The target is an ACB domain-containing protein from Protostomia.

Target sequence: MTEVQTFDEAVSRVRDLTQKPSDDELLELYGLFKQATEGDNTADRPGITNLKGRYKWDSWTAKKGLSKEDAQNEYVAKVKQLMTKYEHS

Starting binder sequence: SLAALADRIVRRFEALGEVTPKDVVDILTDGKRRYRRAGGRHPRALRNFDLIIRENEKLLRPGGLFAPPPPVDPDEAFEDILRIMREHQ

Predicted starting complex, target first:
Amino acid sequence: MTEVQTFDEAVSRVRDLTQKPSDDELLELYGLFKQATEGDNTADRPGITNLKGRYKWDSWTAKKGLSKEDAQNEYVAKVKQLMTKYEHS
Amino acid sequence: SLAALADRIVRRFEALGEVTPKDVVDILTDGKRRYRRAGGRHPRALRNFDLIIRENEKLLRPGGLFAPPPPVDPDEAFEDILRIMREHQ
């Protein structure tokens, strides 16, 4: 049984999903990834005509206060959940 | 006047609490129509209207959130529309 135990493994293994996660699931992964690699979001929120950028910014900002280590662990847990839900190679 | 129309577009966005992709599409589709009826013909303004509308239309469909970025930042395109309309003398 293939297990995902580290953040680097989780980042690699998400590419093995053969079904696309929903936009909400991908957005959650995005926010955790940014928190895990860059820490708290300190950038300005994009303008109202760049809603794609706003949703990504909001997802990252929602993780504010998680340590990089805690965000990495949550990312791993989320990838494991998605690999249970979706087909993967 | 075109300046008054630009102000109207901004006020429509300001009147909303949370702006959705559909709101952006609706406001700017109406704004482009009104711009043309008022004699607005600037090619760059028309292209900028279309860019922002199309980018936000993508968000109404699954997968649009992570589509490739546009060649121009939608926020920069919007500010350019407003500048063009307000500088019409």

All structures and mutation effects described here are computed predictions, not measurements.

Binding to the target is examined for the F13L mutant, and the predicted result is a gain over the starting design. Binder Phe13, in helix 1, rests against Ile48 in a target loop, and leucine keeps that contact. The smaller aliphatic side chain may fit Ile48 more comfortably, although the contacts alone do not explain the gain. F13L is carried forward.

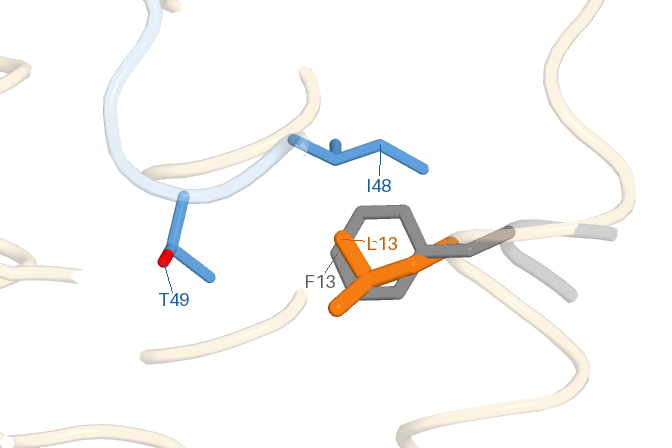
F13L is shown near target Ile48 and Thr49, with the old side chain in gray, the new one in orange and target residues in blue. Only one of the repeated predictions is pictured each time, with dashes for its possible hydrogen bonds; a bond that most other predictions lack is treated as absent in the text.

If P62E is tested, it should come out behind the best design so far. Pro62, in the binder loop after helix 3, only grazes target Asp23. Glutamate forms a hydrogen bond to the Asp23 backbone but also brings a negative charge close to that acidic side chain. Repulsion probably outweighs the new bond, and the mutation is dropped.

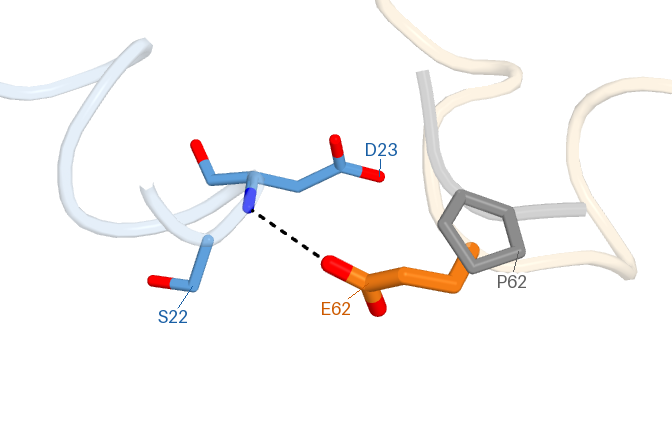
P62E is shown with target Ser22 and Asp23.

The predicted effect of P68W on binding is negative. Binder Pro68, in the same loop, has only marginal contact with target Lys52, whereas tryptophan lies against target Leu17, Gln19, Lys20, Pro21 and Leu26. The binder gains backbone hydrogen bonds from Gly63 and Phe66 to target Lys20, and a contact between its Val72 and target Arg15. However, binder Ala67, Pro74 and Asp75 lose interactions with target Lys52, Asn50 and Gly47, respectively. The large ring appears to draw the binder into a less favorable pose, and proline is retained.

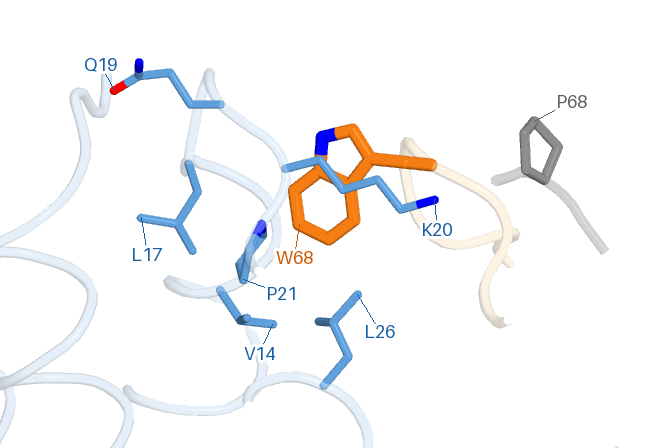
P68W is shown near target Leu17, Gln19, Lys20, Pro21 and Leu26, with the old binder laid onto the new pose.

Here G63V is examined. Predicted binding is greatly diminished, and the mutant has no reliable placement on the target. The backbone of binder Gly63 normally forms a hydrogen bond to target Asp23. Branched valine may crowd this close approach or disfavor a loop conformation that glycine readily adopts. Glycine stays.

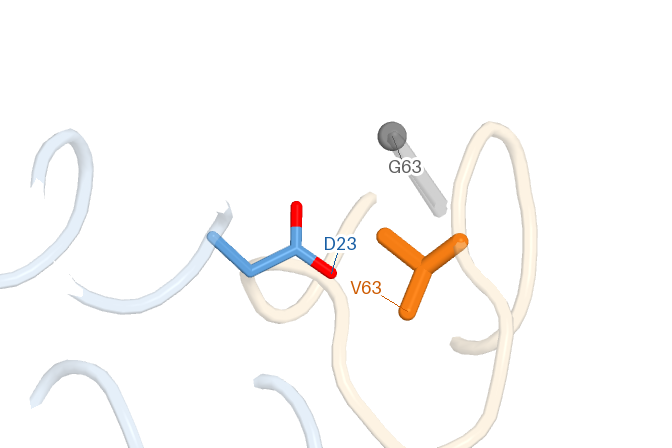
G63V is laid onto the earlier design's pose beside target Asp23.

The E14P mutant, modelled in complex with the target, is seemingly a much weaker binder, and its position is uncertain. Binder Glu14 makes only slight contact with target Ile48, so the loss of its side chain is an unlikely explanation. Proline lacks the amide hydrogen needed for helical hydrogen bonding and may distort helix 1 next to binder Leu13. It is rejected.

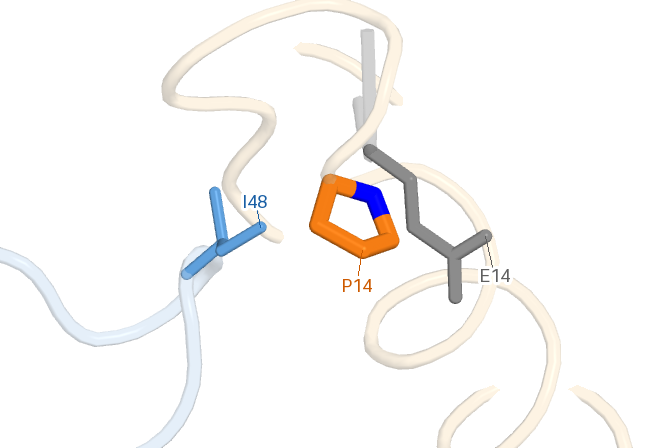
E14P is laid onto the earlier design's pose near target Ile48.

For P74I, the computed result is a gain in binding over the best design so far. Pro74, in binder helix 4, contacts target Asn50 and makes a backbone hydrogen bond to target Thr49. Isoleucine keeps the Asn50 contact without that bond. Its side chain may cover Asn50 better or suit the helix, but the contacts do not establish a cause. P74I is kept alongside F13L.

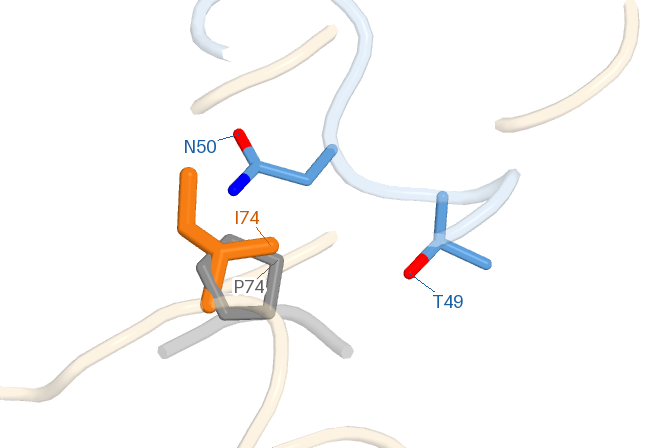
P74I is shown with target Thr49 and Asn50.

If P21F is tested, it should fall far behind the best design so far. Pro21, in binder helix 2, sits against target Leu51, and with phenylalanine no dependable complex is predicted. Both residues are nonpolar, so the likely difficulty is excess bulk or the loss of proline's backbone constraint. The mutation is discarded.

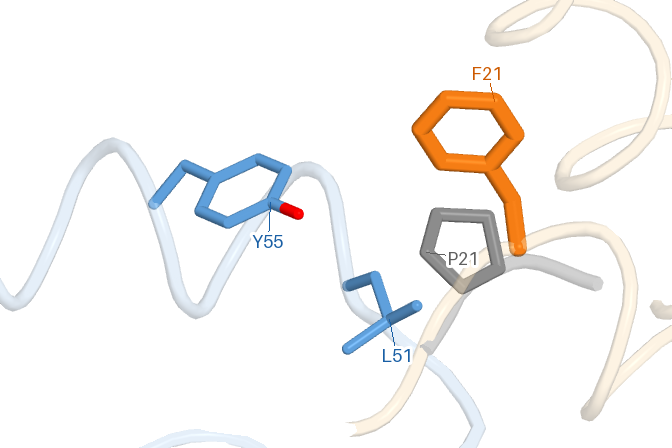
P21F is shown with target Leu51 and Tyr55.

The modelled effect of D75G on binding is strongly negative, leaving the binding mode unresolved. Asp75, in binder helix 4, forms hydrogen bonds to the backbone of target Gly47 and to target Asn50, against which it also rests. Glycine removes the carboxylate that appears to anchor this target loop, and it may also loosen the helix. Aspartate is retained.

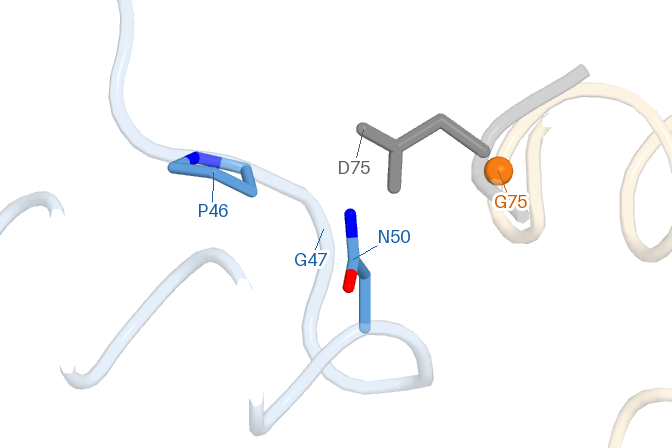
D75G is shown with target Pro46, Gly47 and Asn50.

Here R61S+P69D+F78W is examined. Binding is predicted to be enhanced. Binder position 61 remains at the fringe of target Asp23 as either arginine or serine. Binder Pro69 only brushes target Lys52, whereas Asp69 forms a salt bridge with it. In helix 4, Trp78 takes over the contact of Phe78 with target Thr49. The charge pair and the broader ring are both plausible contributors, but no mutant separates the effects. All three mutations are carried forward.

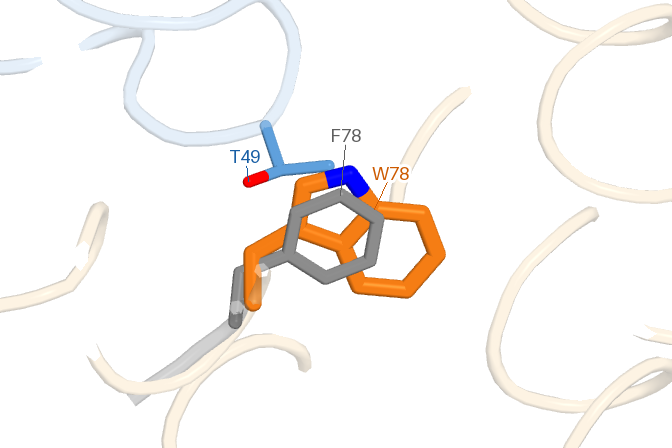
F78W is shown with target Thr49.

The D75Y mutant is seemingly a far weaker binder when modelled with the target, and it finds no well-defined pose. In the best design so far, binder Asp75 fits against target Pro46 and Asn50 while hydrogen bonding to Asn50 and the Gly47 backbone. Tyrosine can form hydrogen bonds, but its hydroxyl lies at the far end of a bulky ring. Together with D75G, this suggests a need for a compact polar group, and Asp75 remains.

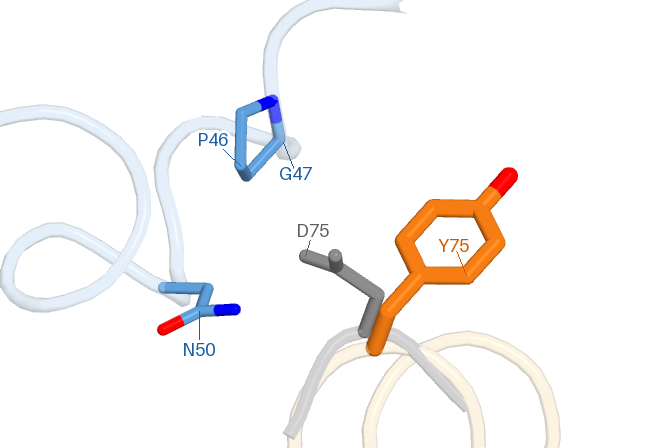
D75Y is shown with target Pro46, Gly47 and Asn50.

Binding is next examined for F66L, and the predicted result is approximate parity with the best design so far. Phe66, in the binder loop, lies against target Leu26, Leu27, Tyr30 and Lys56. Leucine keeps Leu26 and otherwise meets target Lys20. The neighboring binder Leu65 loses its packing with target Lys52 and Tyr55 but gains a backbone hydrogen bond to Lys52. The loop seems to accommodate a smaller hydrophobic residue by rearranging. With no advantage from the change, Phe66 stays.

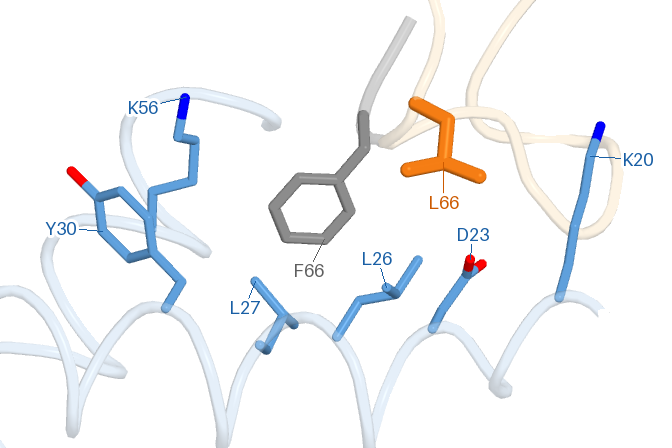
F66L is shown with target Lys20, Asp23, Leu26, Leu27, Tyr30 and Lys56.

If E14L+V19L+N56L is tested, it should come out far behind the best design so far. No trustworthy pose is obtained. Binder Glu14 is peripheral to target Ile48, Val19 contacts Ile48 directly, and Asn56 in helix 3 forms a hydrogen bond to the target Thr49 backbone. Leucine cannot supply that side-chain bond and may be too long at position 19. The individual effects are unknown, and the set is dropped.

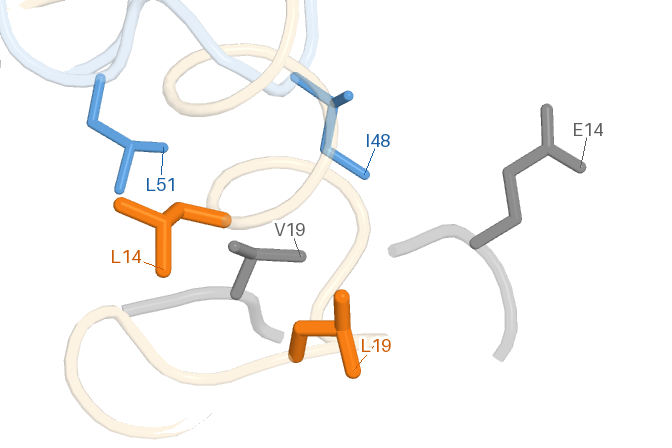
V19L and E14L are laid onto the earlier design's pose near target Ile48 and Leu51.

The computed effect of L59E on binding is strongly negative. Leu59, in binder helix 3, lies against target Leu51 and Lys52. Glutamate stays against Lys52 and forms a hydrogen bond to its backbone, but loses Leu51. Binder Val24 also loses Leu51, and the bond from binder Gly63 to target Asp23 disappears. Despite the nearby lysine, this site appears to need a nonpolar side chain, and leucine is kept.

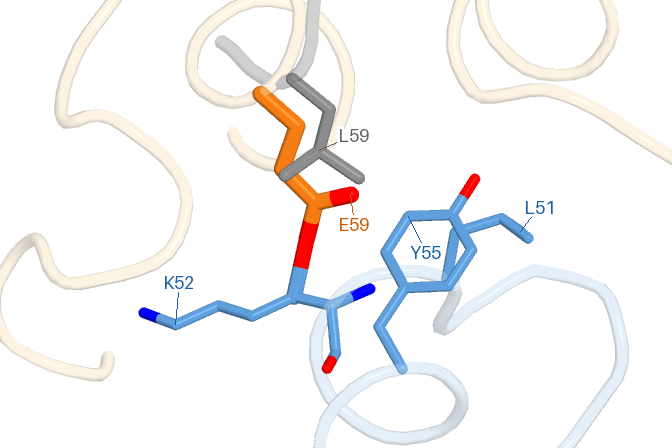
L59E is shown with target Leu51, Lys52 and Tyr55.

Here V24Q+G64R+L65S is examined. Modelled binding is sharply diminished, and the binder cannot be placed with confidence. Binder Val24 normally contacts target Thr49 and Leu51, Gly64 skirts target Asp23 and Lys52, and Leu65 nestles among target Asp23, Leu27, Lys52 and Tyr55. Glutamine and serine replace hydrophobic contacts with polar groups, while arginine adds bulk and positive charge near Lys52. Any of these could contribute, and none is adopted.

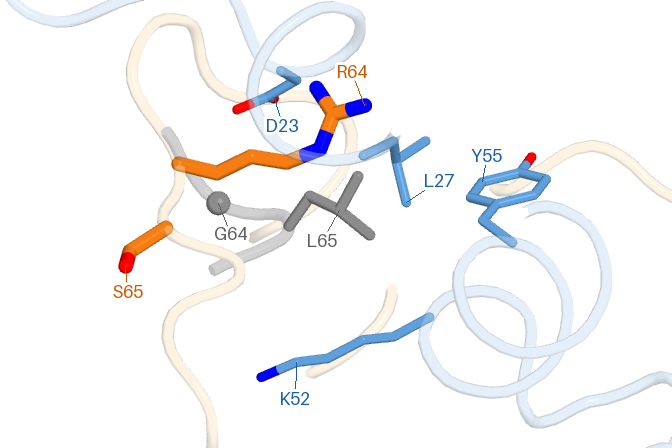
L65S and G64R are laid onto the earlier design's pose near target Asp23, Leu27, Lys52 and Tyr55.

The L60F mutant, modelled with the target, seemingly binds about as well as the best design so far. Neither leucine nor phenylalanine at this position in binder helix 3 makes a persistent target contact, which probably explains the tolerance. Leu60 is left in place.

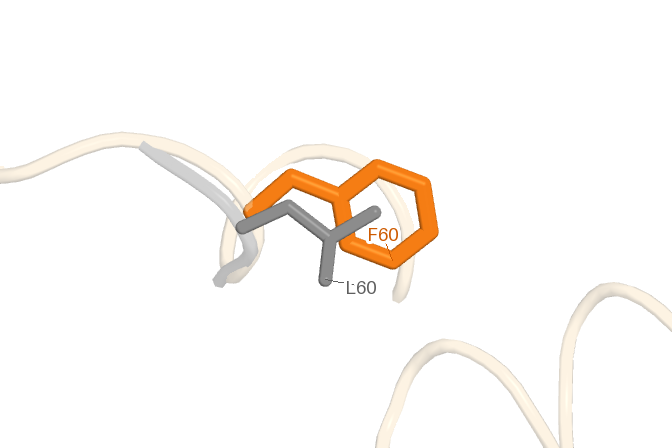
L60F is shown with no target residue close enough to be drawn.

For L59R+P62A+L65V, the predicted result is a large loss of binding relative to the best design so far, with no credible pose. Arginine puts a positive charge where binder Leu59 met target Leu51 and Lys52. Alanine frees the binder backbone at the edge of target Asp23, and valine shortens the side chain that reached target Leu27 and Tyr55. The outcome agrees with L59E but cannot be assigned to one mutation. The set is rejected.

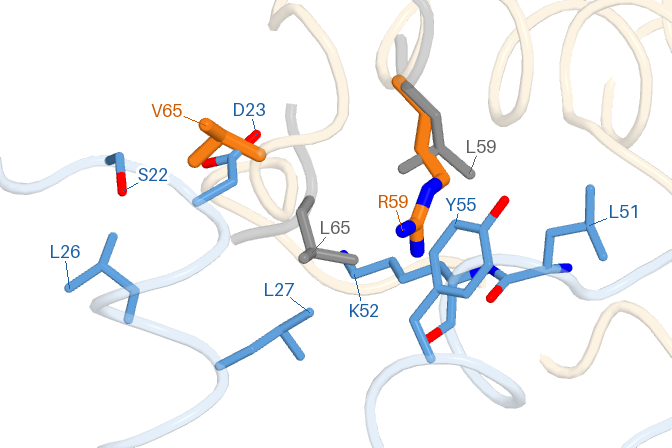
L59R and L65V are laid onto the earlier design's pose near target Asp23, Leu27, Leu51, Lys52 and Tyr55.

If L13F+E14Y+D75E is tested, it should trail the best design so far by a wide margin. The restored binder Phe13 contacts target Thr49 as well as Ile48, and Tyr14, like glutamate, scarcely reaches Ile48. Binder Glu75 keeps the hydrogen bonds to target Gly47 and Asn50 and the Pro46 contact, but no longer rests against Asn50. Binder Val24 also loses target Thr49. Reversing a favorable mutation and lengthening the acidic side chain may both impair the fit, although these modest contact changes do not fully explain the loss. None is kept.

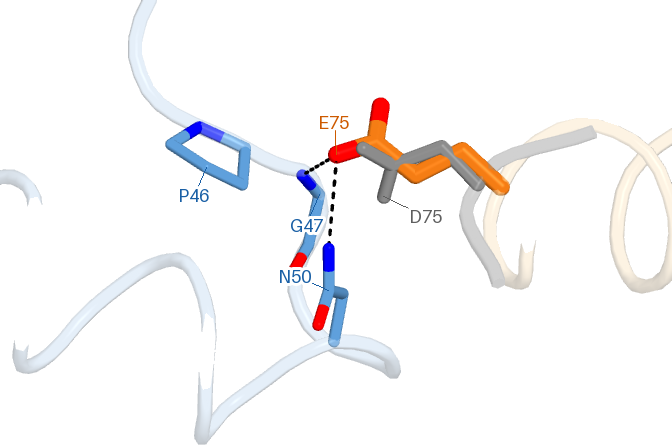
D75E is shown with target Pro46, Gly47 and Asn50.

The predicted effect of V24A+L59Q+I74L on binding is strongly negative. Binder Ala24 loses target Thr49 and hardly reaches Leu51, while Gln59 keeps target Lys52 but loses Leu51. Binder Leu74 still contacts target Asn50, yet the neighboring Asp75 loses both its hydrogen bond and its packing there. New contacts from binder Val19 to target Leu51 and from the Leu65 backbone to target Lys56 do not compensate. Poorer coverage of Leu51 is a plausible cause, though the mutations are not separated, and the set is discarded.

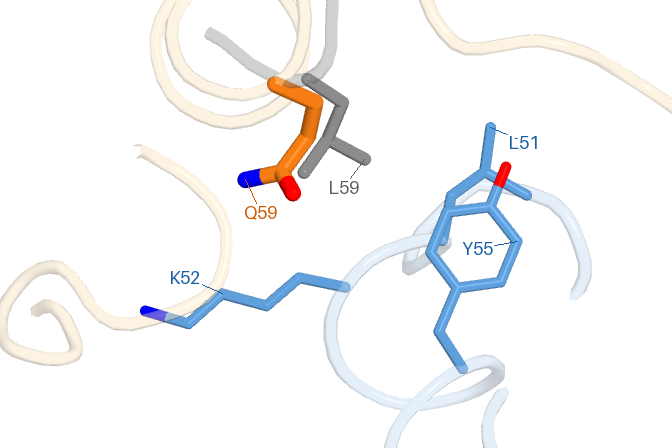
L59Q is shown with target Leu51, Lys52 and Tyr55.

The best design overall is F13L+R61S+P69D+P74I+F78W. It has a confidently modelled interface and is predicted to bind far better than the starting design.

Final binder sequence: SLAALADRIVRRLEALGEVTPKDVVDILTDGKRRYRRAGGRHPRALRNFDLIIRENEKLLSPGGLFAPDPPVDIDEAWEDILRIMREHQ

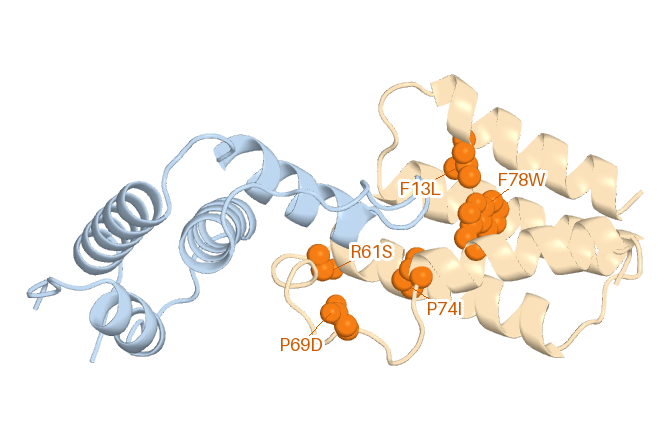
The final complex is shown with the target in pale blue, the binder in pale orange and the side chains that differ from the start as orange spheres.

The predictions favor a binder that encloses the target loop from Pro46 to Asn50 and covers the adjoining Leu51 with nonpolar side chains. Binder Leu13 and Val19 meet target Ile48, while Pro21, Val24 and Leu59 surround target Leu51. Leucine is preferred to phenylalanine at position 13, and isoleucine to proline at position 74, beside target Asn50. The target loop also takes polar partners: binder Asp75 bonds to Gly47 and Asn50, and binder Asn56 to the Thr49 backbone, with Trp78 lying against Thr49.

On the target helices, the predictions favor binder Gly63 for the close approach to Asp23, and hydrophobic residues at 65 and 66 for the surface around Leu26, Leu27, Tyr30 and Tyr55. Position 66 accepts phenylalanine or leucine. Target Lys52 pairs with the binder Ala67 backbone and with Asp69, although the benefit of Asp69, like that of Trp78, is seen only in combination.

Changes to avoid are an acidic side chain at binder position 62, proline at 14, large rings at 21 or 68, and valine at 63. Every mutant that replaces Leu59 with a polar residue, or alters Asp75 or Leu65, is predicted to bind far worse, though Leu65 is changed only alongside other residues. New hydrogen bonds or added surface are not expected to help when they come at the expense of these established contacts.